The target was ribonuclease P protein component 4 from Candidatus Woesearchaeota: MQIKGKRRHKRKPSKAVGNAKTLVSRLFSMADEANDRSLADRYVQIARKTAMKVKLKLDSCFKRRYCHNCHTYLRPSVNCRVRLRKNMVVYYCLDCKHFNRIGYKKKIQP

The starting binder was an antibody Fv: VH: EVQLVESGGGLVKPGGSLKLSCTASGFSFNYYSMSWVRQTPEKRLEWVAFISYNGRYKYYPDTVKGRFTISRDNAENTLYLQMSSLKSEDTAIYYCARRYGSGFDYWGLGTTLTVSS VL: DIQMTQSPSSLSASLGGRVTITCKASQDVDGDLAWYQHKPGKGPRLLIHYASQLLPGIPSRFSGSGSGRDYSFSISNLEPEDVATYYCLQHDYGFSFGAGTKLELK

This is the structural model for those sequences.
Amino acid sequence: MQIKGKRRHKRKPSKAVGNAKTLVSRLFSMADEANDRSLADRYVQIARKTAMKVKLKLDSCFKRRYCHNCHTYLRPSVNCRVRLRKNMVVYYCLDCKHFNRIGYKKKIQP
Amino acid sequence: EVQLVESGGGLVKPGGSLKLSCTASGFSFNYYSMSWVRQTPEKRLEWVAFISYNGRYKYYPDTVKGRFTISRDNAENTLYLQMSSLKSEDTAIYYCARRYGSGFDYWGLGTTLTVSS
Amino acid sequence: DIQMTQSPSSLSASLGGRVTITCKASQDVDGDLAWYQHKPGKGPRLLIHYASQLLPGIPSRFSGSGSGRDYSFSISNLEPEDVATYYCLQHDYGFSFGAGTKLELK
């Protein structure tokens, strides 16, 4: 006799929030592929503005890709320095001298 | 091929002014932050000015702050250093340098400023 | 303001030999140190960044090491083209160069 799982009522995310998540992800992909830093920075600016309009909190994977002070797209071999500290990754923006600290949890090793 | 060509050096009396230029080619100029670095007659290297890739951030050591202004024209692939209130201590070879990571990976050949009465 | 104390101020060494140059920072710079070669009539050339990482195209006879405040640069198997002045550069807490080391052949 199999126990049938309950189907829970789930509230749908707003269409505006879903659309914003998709656009933000695409804009960060476009920033990564851009050959022009001004263009990459513009994509970051648009992504941030889009997220703020719908109060979308950016995932940490996007927060690591730009400086939180000057909002430039970060590329470790070009304009930022990356250091590991205890429970953090520190991205130092070499243009504006801001330390961008991103916390992380310890991974389980095999 | 990355090239940085400085120009505008010369002989200037104390208190004078001079503007240096650096023309960039062989790379996307507006992708990189830039600096001026000078070599004194004593063969010391001294950083003089920094400008971010978009011109938004500019930094100077105290020895030149208020007298020197770095600027860039990304449409013309050109870096500038406007120098005023020149002193004999400003006599040096001035290099244009491209920022790469924590250093400067390409430098020009330099242009010489002599400040003498 | 970070001060970089570079030693020695000059060196004389034989072809095929090995030399070592040191830089001591006035405070911990966490490996943010570069080494440059400078020849008369040319712009400085970046050899090593992040204390020990050679730039592409730099011969492996050049090496760097160190941490904290204390850093070393070595050239092994010296060649005539290595005659130059060498500088360390600290970045991030201000741009500070060492005073330079002039290398000559005996």

Residues are numbered sequentially along each chain, and antibody residues are marked VH or VL. The site combined helices, strands and loops. VH met the target around Asn35 to Asp41 and at a loop carrying Asp95 and Cys96, while VL faced the target's Arg81, Arg83 and Arg85.

All structures were modelled, and every outcome is a prediction drawn from them rather than a measurement. Each mutant was built on and compared with the baseline, the best design up to that point.

## Mutant 1: VH R56N

VH Arg56, in CDR-H2, only grazed target Cys70. Replacing it with asparagine left predicted binding about the same, so the baseline stayed. VH Asn56 made no steady contact, but there had apparently been little to lose.

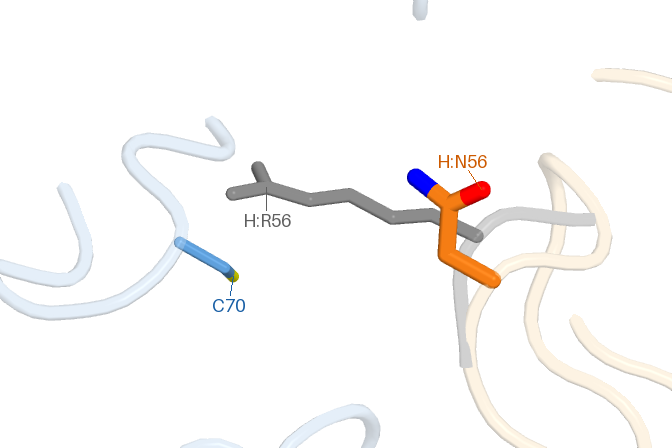
VH R56N near target Cys70, with the old side chain in gray, the new one in orange and the target in blue. Dashes in these pictures mark polar contacts in a single prediction; the text follows the consensus of the predictions, so the two can differ.

## Mutant 2: VL G94D

VL Gly94, in CDR-L3, had no steady contact with the target. Aspartate there gave a predicted gain and entered the baseline. It made no steady contact either, so its own contacts do not explain the result. The neighbouring VL Tyr93 gained a backbone hydrogen bond to target Lys97, suggesting an indirect effect on the loop.

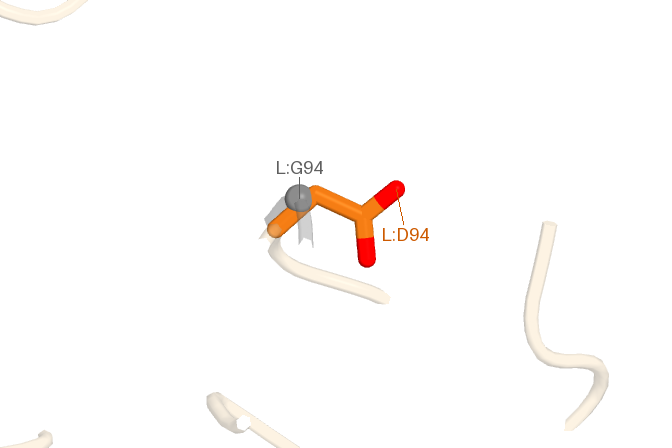
VL G94D, with no target residue close enough to be drawn.

## Mutant 3: VH G101P

VH Gly101, in CDR-H3, formed a backbone hydrogen bond with target Ser77. With proline, predicted binding was stronger, and the mutation was kept. The ring packed against target Ser77, Val78, Cys80 and Leu94, and its backbone hydrogen-bonded to Arg81. Proline probably filled space that glycine left empty, and may have stiffened the loop.

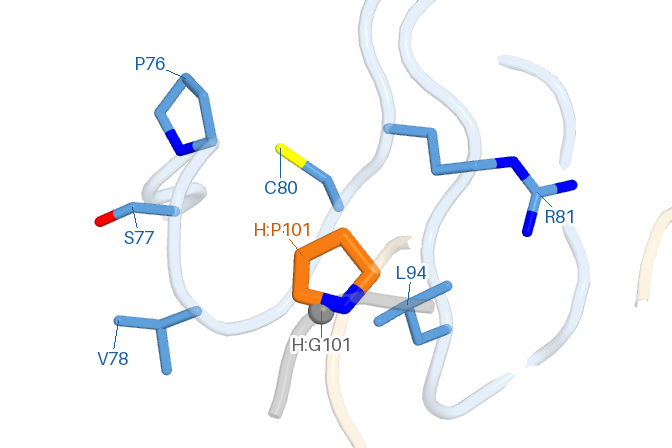
VH G101P among target Ser77, Val78, Cys80, Arg81 and Leu94.

## Mutant 4: VH Y31F and VH P101G

VH Tyr31, in CDR-H1, lay against target Asn35 to Arg37 and Val78 and hydrogen-bonded to Arg75, while VH Pro101 held its new contacts. This pair of mutations was expected to hurt and was dropped. VH Phe31 kept the packing without the Arg75 bond, but VH Gly101 hardly reached the target. Undoing the proline's gain was the likelier cause.

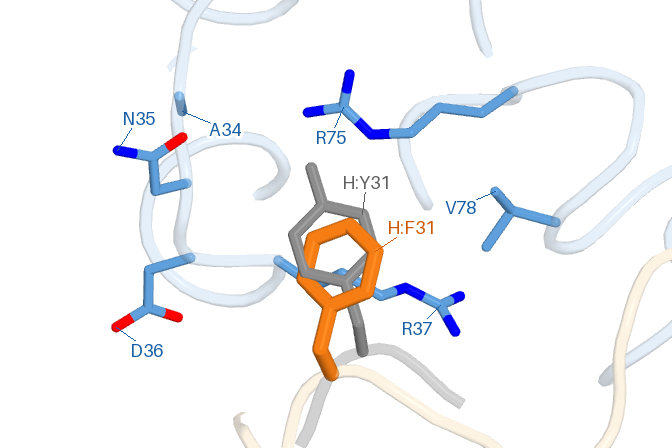
VH Y31F beside target Asn35, Asp36, Arg37, Arg75 and Val78.

## Mutant 5: VH S52N and VL D32N

VH Ser52 rested on target Asp95, and VL Asp32, in CDR-L1, formed salt bridges with target Arg81 and Arg83. Two asparagines were predicted to improve binding, and both joined the baseline. VH Asn52 added a hydrogen bond to Asp95, although VH Ser33 lost its own. VL Asn32 held both arginines through hydrogen bonds. Amides can suit either charge, but neither mutation could be credited alone.

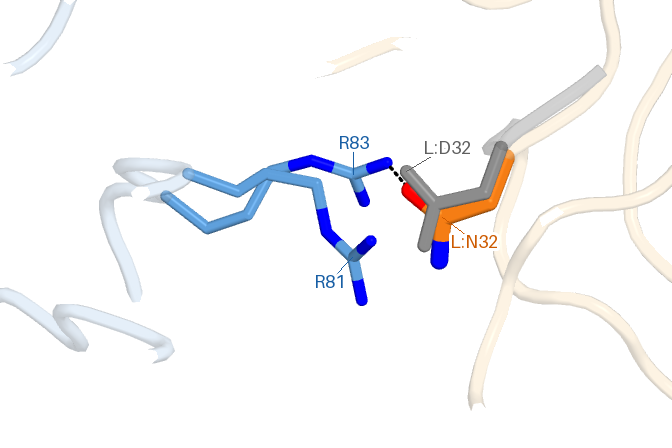
VL D32N facing target Arg81 and Arg83.

## Mutant 6: VH N52K and VH R56F

VH Asn52 hydrogen-bonded to target Asp95, and VH Arg56 now bonded to the backbone of target Cys70. Lysine and phenylalanine brought a large predicted loss and were discarded. Both bonds vanished: VH Lys52 touched Asp95 without forming a salt bridge, and VH Phe56 found no steady partner. An opposite charge presumably helps only when its geometry fits.

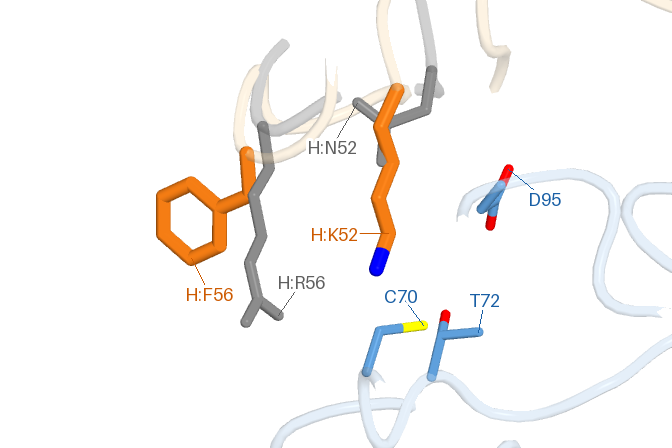
VH N52K and R56F near target Cys70, Thr72 and Asp95.

## Mutant 7: VH Y31F and VL N32E

VH Tyr31 packed on target Asn35 to Arg37 and Arg75 and bonded to the Ala34 backbone. VL Asn32 hydrogen-bonded to target Arg81 and Arg83. The two mutations were expected to help, giving a new baseline. VH Phe31 preserved the packing, while VL Glu32 formed salt bridges with both arginines and lay against them. Glutamate's charge and reach may have suited this pair, though the phenylalanine could also have contributed.

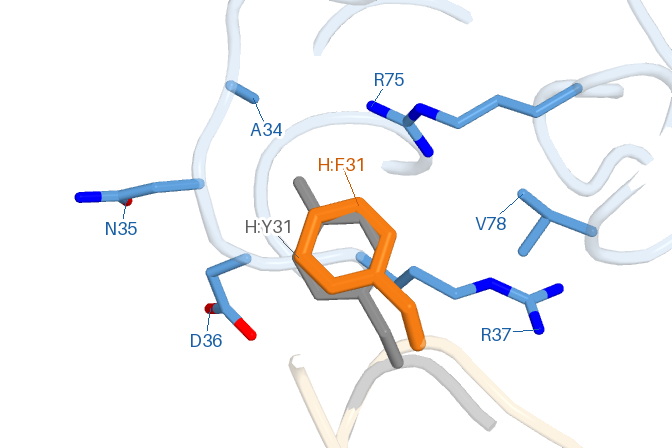
VH Y31F alongside target Ala34 to Arg37 and Arg75.

## Mutant 8: VH N30I and VH S33D

VH Asn30 brushed target Asn35 to Arg37, and VH Ser33 sat just within reach of target Asp95. Predicted binding was far weaker with isoleucine and aspartate, and neither was kept. VH Ile30 added no real packing. VH Asp33 formed a salt bridge with target Arg37 but also lay near Asp95, where repulsion may have outweighed that benefit.

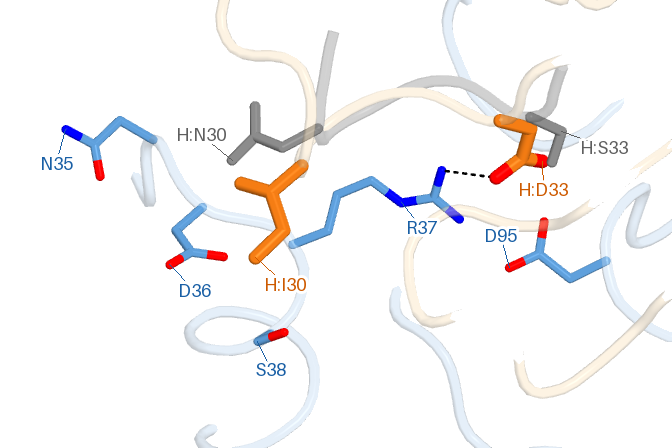
VH S33D and N30I near target Asn35 to Ser38 and Asp95.

## Mutant 9: VH N30Y and VL D30W

VH Asn30 was at the edge of the contact, whereas VL Asp30 held target Arg85 through a salt bridge and a backbone hydrogen bond. Two aromatics were predicted to impair binding severely, so the baseline stood. VH Tyr30 gained contacts with target Asp36 and Ser38, and VL Trp30 leaned on target Arg83. However, both VL position 30 and VL Tyr50 lost their bonds to Arg85, which the added packing probably could not repay.

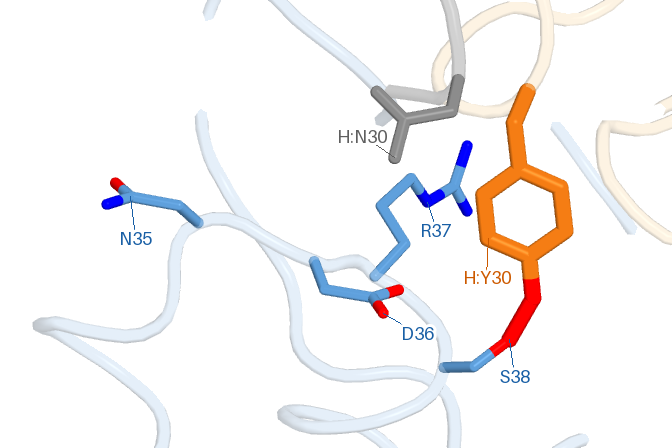
VH N30Y beside target Asn35, Asp36, Arg37 and Ser38.

## Mutant 10: VH Y59F and VH R99K

VH Tyr59 bonded to the backbone of target Asp95 and packed on Lys97. VH Arg99 packed on target Leu94, close to the like-charged Arg81. Conservative as they looked, the mutations caused a large predicted loss and were rejected. VH Phe59 touched target Cys96 and Lys97 without the hydrogen bond, and VH Lys99 scarcely met Leu94. VH Asn52 and Pro101 also lost contacts, suggesting a disturbance beyond any single bond.

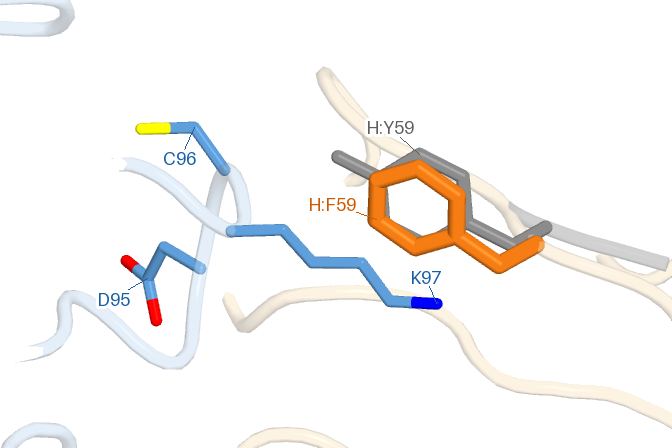
VH Y59F next to target Asp95, Cys96 and Lys97.

## Mutant 11: VH P101G and VL Y93D

VH Pro101 packed on target Ser77, Cys80 and Arg81. VL Tyr93 rested on target Lys97 and made a backbone bond to target Tyr92. This mutant was expected to hurt badly and was set aside. VH Gly101 made only a backbone bond to Ser77, and VL Asp93 had no steady contact. Removing both rings probably cost too much packing.

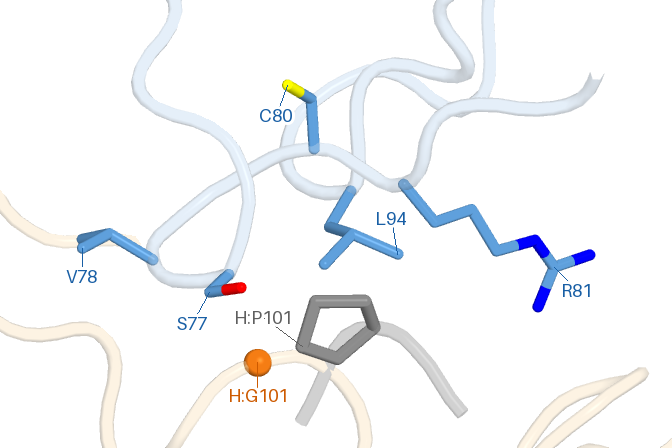
VH P101G among target Ser77, Val78, Cys80, Arg81 and Leu94.

## Mutant 12: VH N52Y and VH Y59D

VH Asn52 and Tyr59 both hydrogen-bonded to target Asp95. With tyrosine and aspartate in their places, predicted binding was much weaker, and the baseline remained. The complex could not be modelled confidently, so no new contacts could be assigned. Crowding at position 52 or an acid near Asp95 is only a possible explanation.

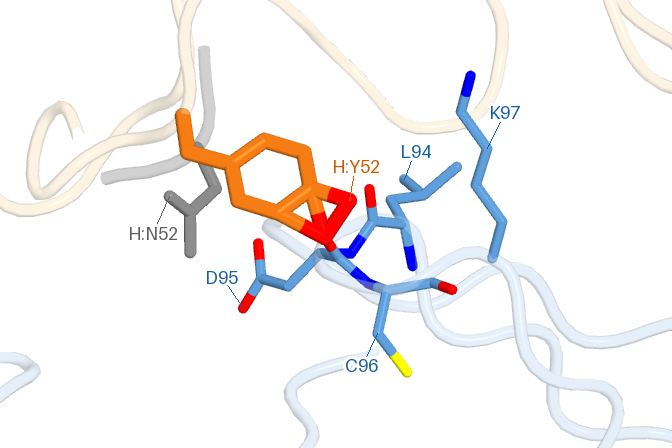
VH N52Y near target Leu94 to Lys97.

## Mutant 13: VH P101W and VL Y93M

VH Pro101 again started against target Ser77, Cys80 and Arg81, and VL Tyr93 against target Tyr92 and Lys97. The result was a large predicted loss, and the pair was dropped. VL Met93 packed on target Tyr92 and Phe99, but VH Trp101 engaged only target Ser77. Tryptophan may have been too bulky to settle where proline sat.

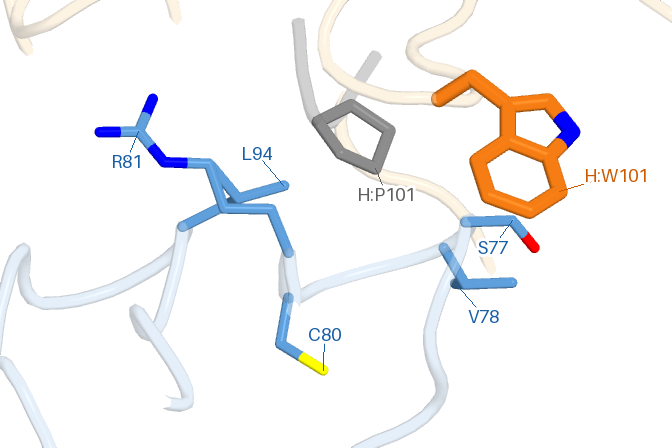
VH P101W near target Ser77, Val78, Cys80, Arg81 and Leu94.

## Mutant 14: VL E32Q

VL Glu32 formed salt bridges with target Arg81 and Arg83. Glutamine was predicted to impair binding and was not adopted. It still lay against both arginines but made neither bridge. Since the shapes are so similar, charge probably mattered at this side-chain length. It was not the whole story, as the shorter asparagine had replaced aspartate in a mutant with a predicted gain.

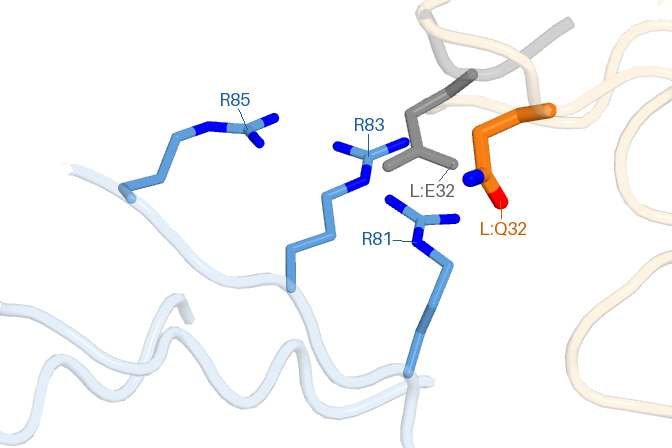
VL E32Q facing target Arg81, Arg83 and Arg85.

## Mutant 15: VH Y100T and VL H91D

VH Tyr100 only skimmed target Ser77 and Leu94, while VL His91 made a backbone hydrogen bond to target Arg81. Predicted binding was stronger with threonine and aspartate, and both were carried forward. VH Thr100 remained a marginal contact. VL Asp91 kept the backbone bond and added a salt bridge to Arg81, a plausible source of the gain, though it was not tested alone.

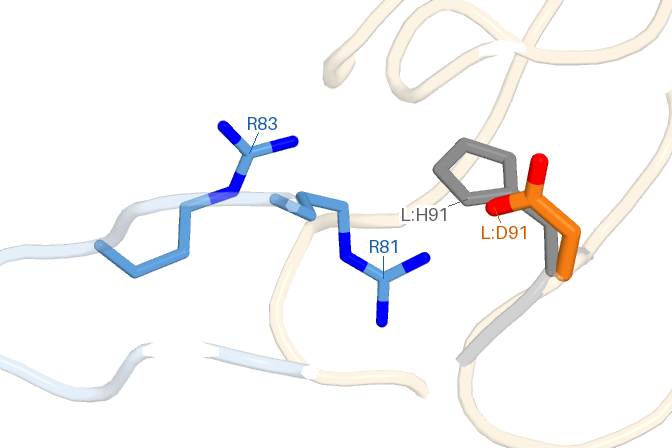
VL H91D beside target Arg81 and Arg83.

## Mutant 16: VH Y59W

VH Tyr59 bonded to the target Asp95 backbone and rested on Lys97. Tryptophan made no appreciable difference to predicted binding, so tyrosine stayed. VH Trp59 lost the bond but packed on target Cys96 and Lys97. The bond therefore seemed dispensable, and its loss alone probably did not explain mutant 10.

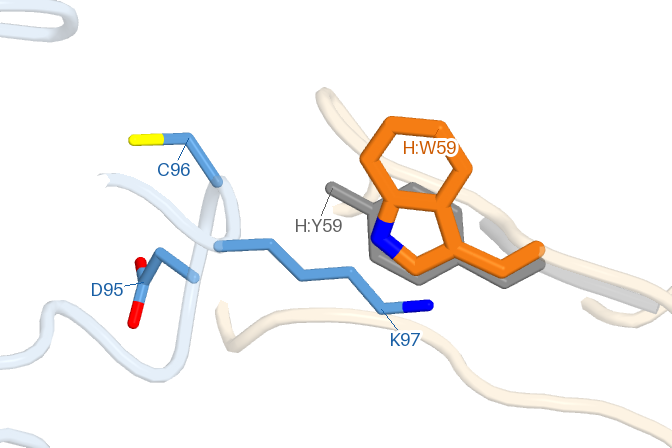
VH Y59W next to target Asp95, Cys96 and Lys97.

## Mutant 17: VH Y59W and VL Y93M

VH Tyr59 and VL Tyr93 both lay against target Lys97. Changing them together was expected neither to help nor to hurt, and the baseline held. VH Trp59 packed as before, while VL Met93 touched target Tyr92 and Phe99 and made a backbone bond to Lys97. This tolerance for methionine pointed toward VH P101W as the main problem in mutant 13.

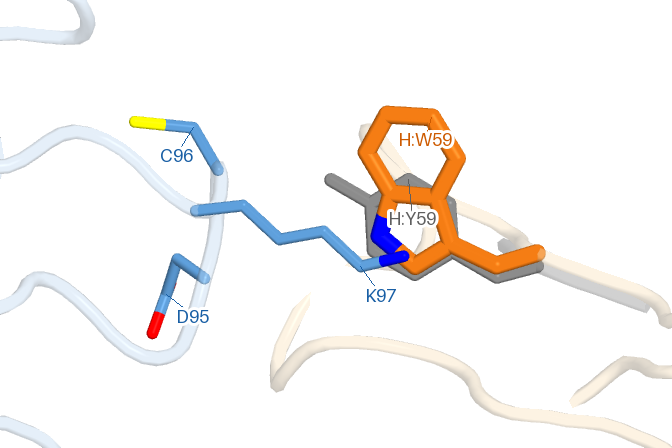
VH Y59W against target Asp95, Cys96 and Lys97.

## Mutant 18: VL Y93F

VL Tyr93 packed on target Lys97. With phenylalanine, predicted binding was essentially unchanged, and tyrosine was retained. VL Phe93 made only faint contact with Lys97, suggesting that this packing contributed little.

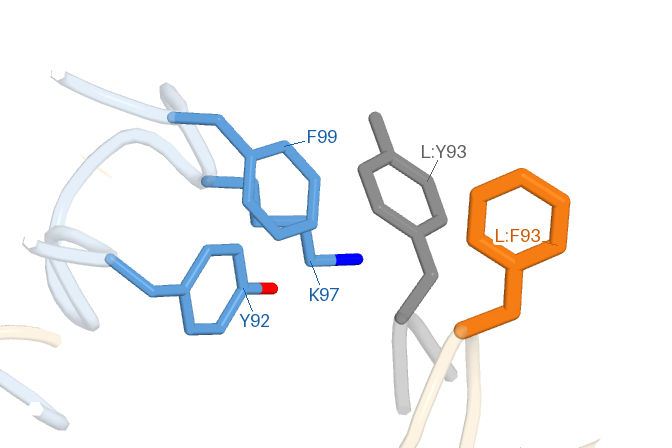
VL Y93F near target Tyr92, Lys97 and Phe99.

## The resulting design

The best design was mutant 15, carrying VH Y31F, S52N, Y100T and G101P with VL D32E, H91D and G94D. Its interface was modelled with confidence, and its predicted binding was far stronger than that of the starting antibody.

Its sequence was: VH: EVQLVESGGGLVKPGGSLKLSCTASGFSFNFYSMSWVRQTPEKRLEWVAFINYNGRYKYYPDTVKGRFTISRDNAENTLYLQMSSLKSEDTAIYYCARRTPSGFDYWGLGTTLTVSS VL: DIQMTQSPSSLSASLGGRVTITCKASQDVDGELAWYQHKPGKGPRLLIHYASQLLPGIPSRFSGSGSGRDYSFSISNLEPEDVATYYCLQDDYDFSFGAGTKLELK

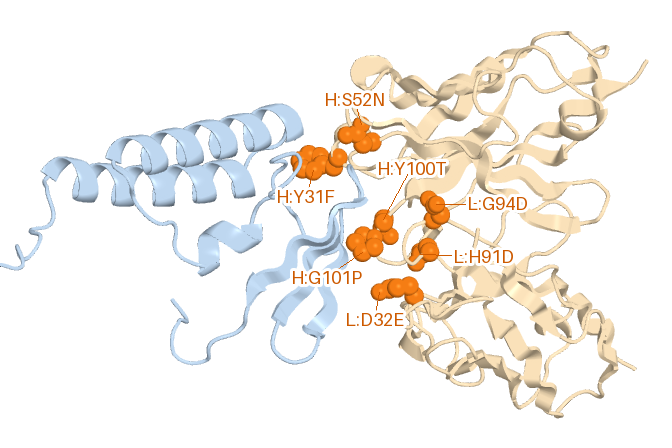
The whole final complex, with the target in pale blue, the antibody in pale orange and the side chains that differ from the start as orange spheres.

## What this target wants

The predictions favored acidic VL side chains facing the target's arginines: Glu32 for Arg81 and Arg83, Asp91 and Asp92 for Arg81, and Asp30 for Arg85. VL Asp94 was also favored, without steady contact. Against target Ser77, Val78, Cys80 and Leu94, they favored a compact proline at VH position 101.

Around target Asp95, the preferred arrangement was neutral and hydrogen-bonding, with asparagine at VH position 52 and tyrosine at 59, though tryptophan served as well there. VH Phe31 and Tyr53 supplied aromatic packing against target Arg37. VL position 93 accepted tyrosine, phenylalanine or methionine.

The predictions argued against glutamine at VL position 32. With less certainty, because these mutations came in pairs, they also disfavored glycine or tryptophan at VH 101, lysine or tyrosine at VH 52, lysine at VH 99, acids near target Asp95, and trading the Arg85 salt bridge for bulk.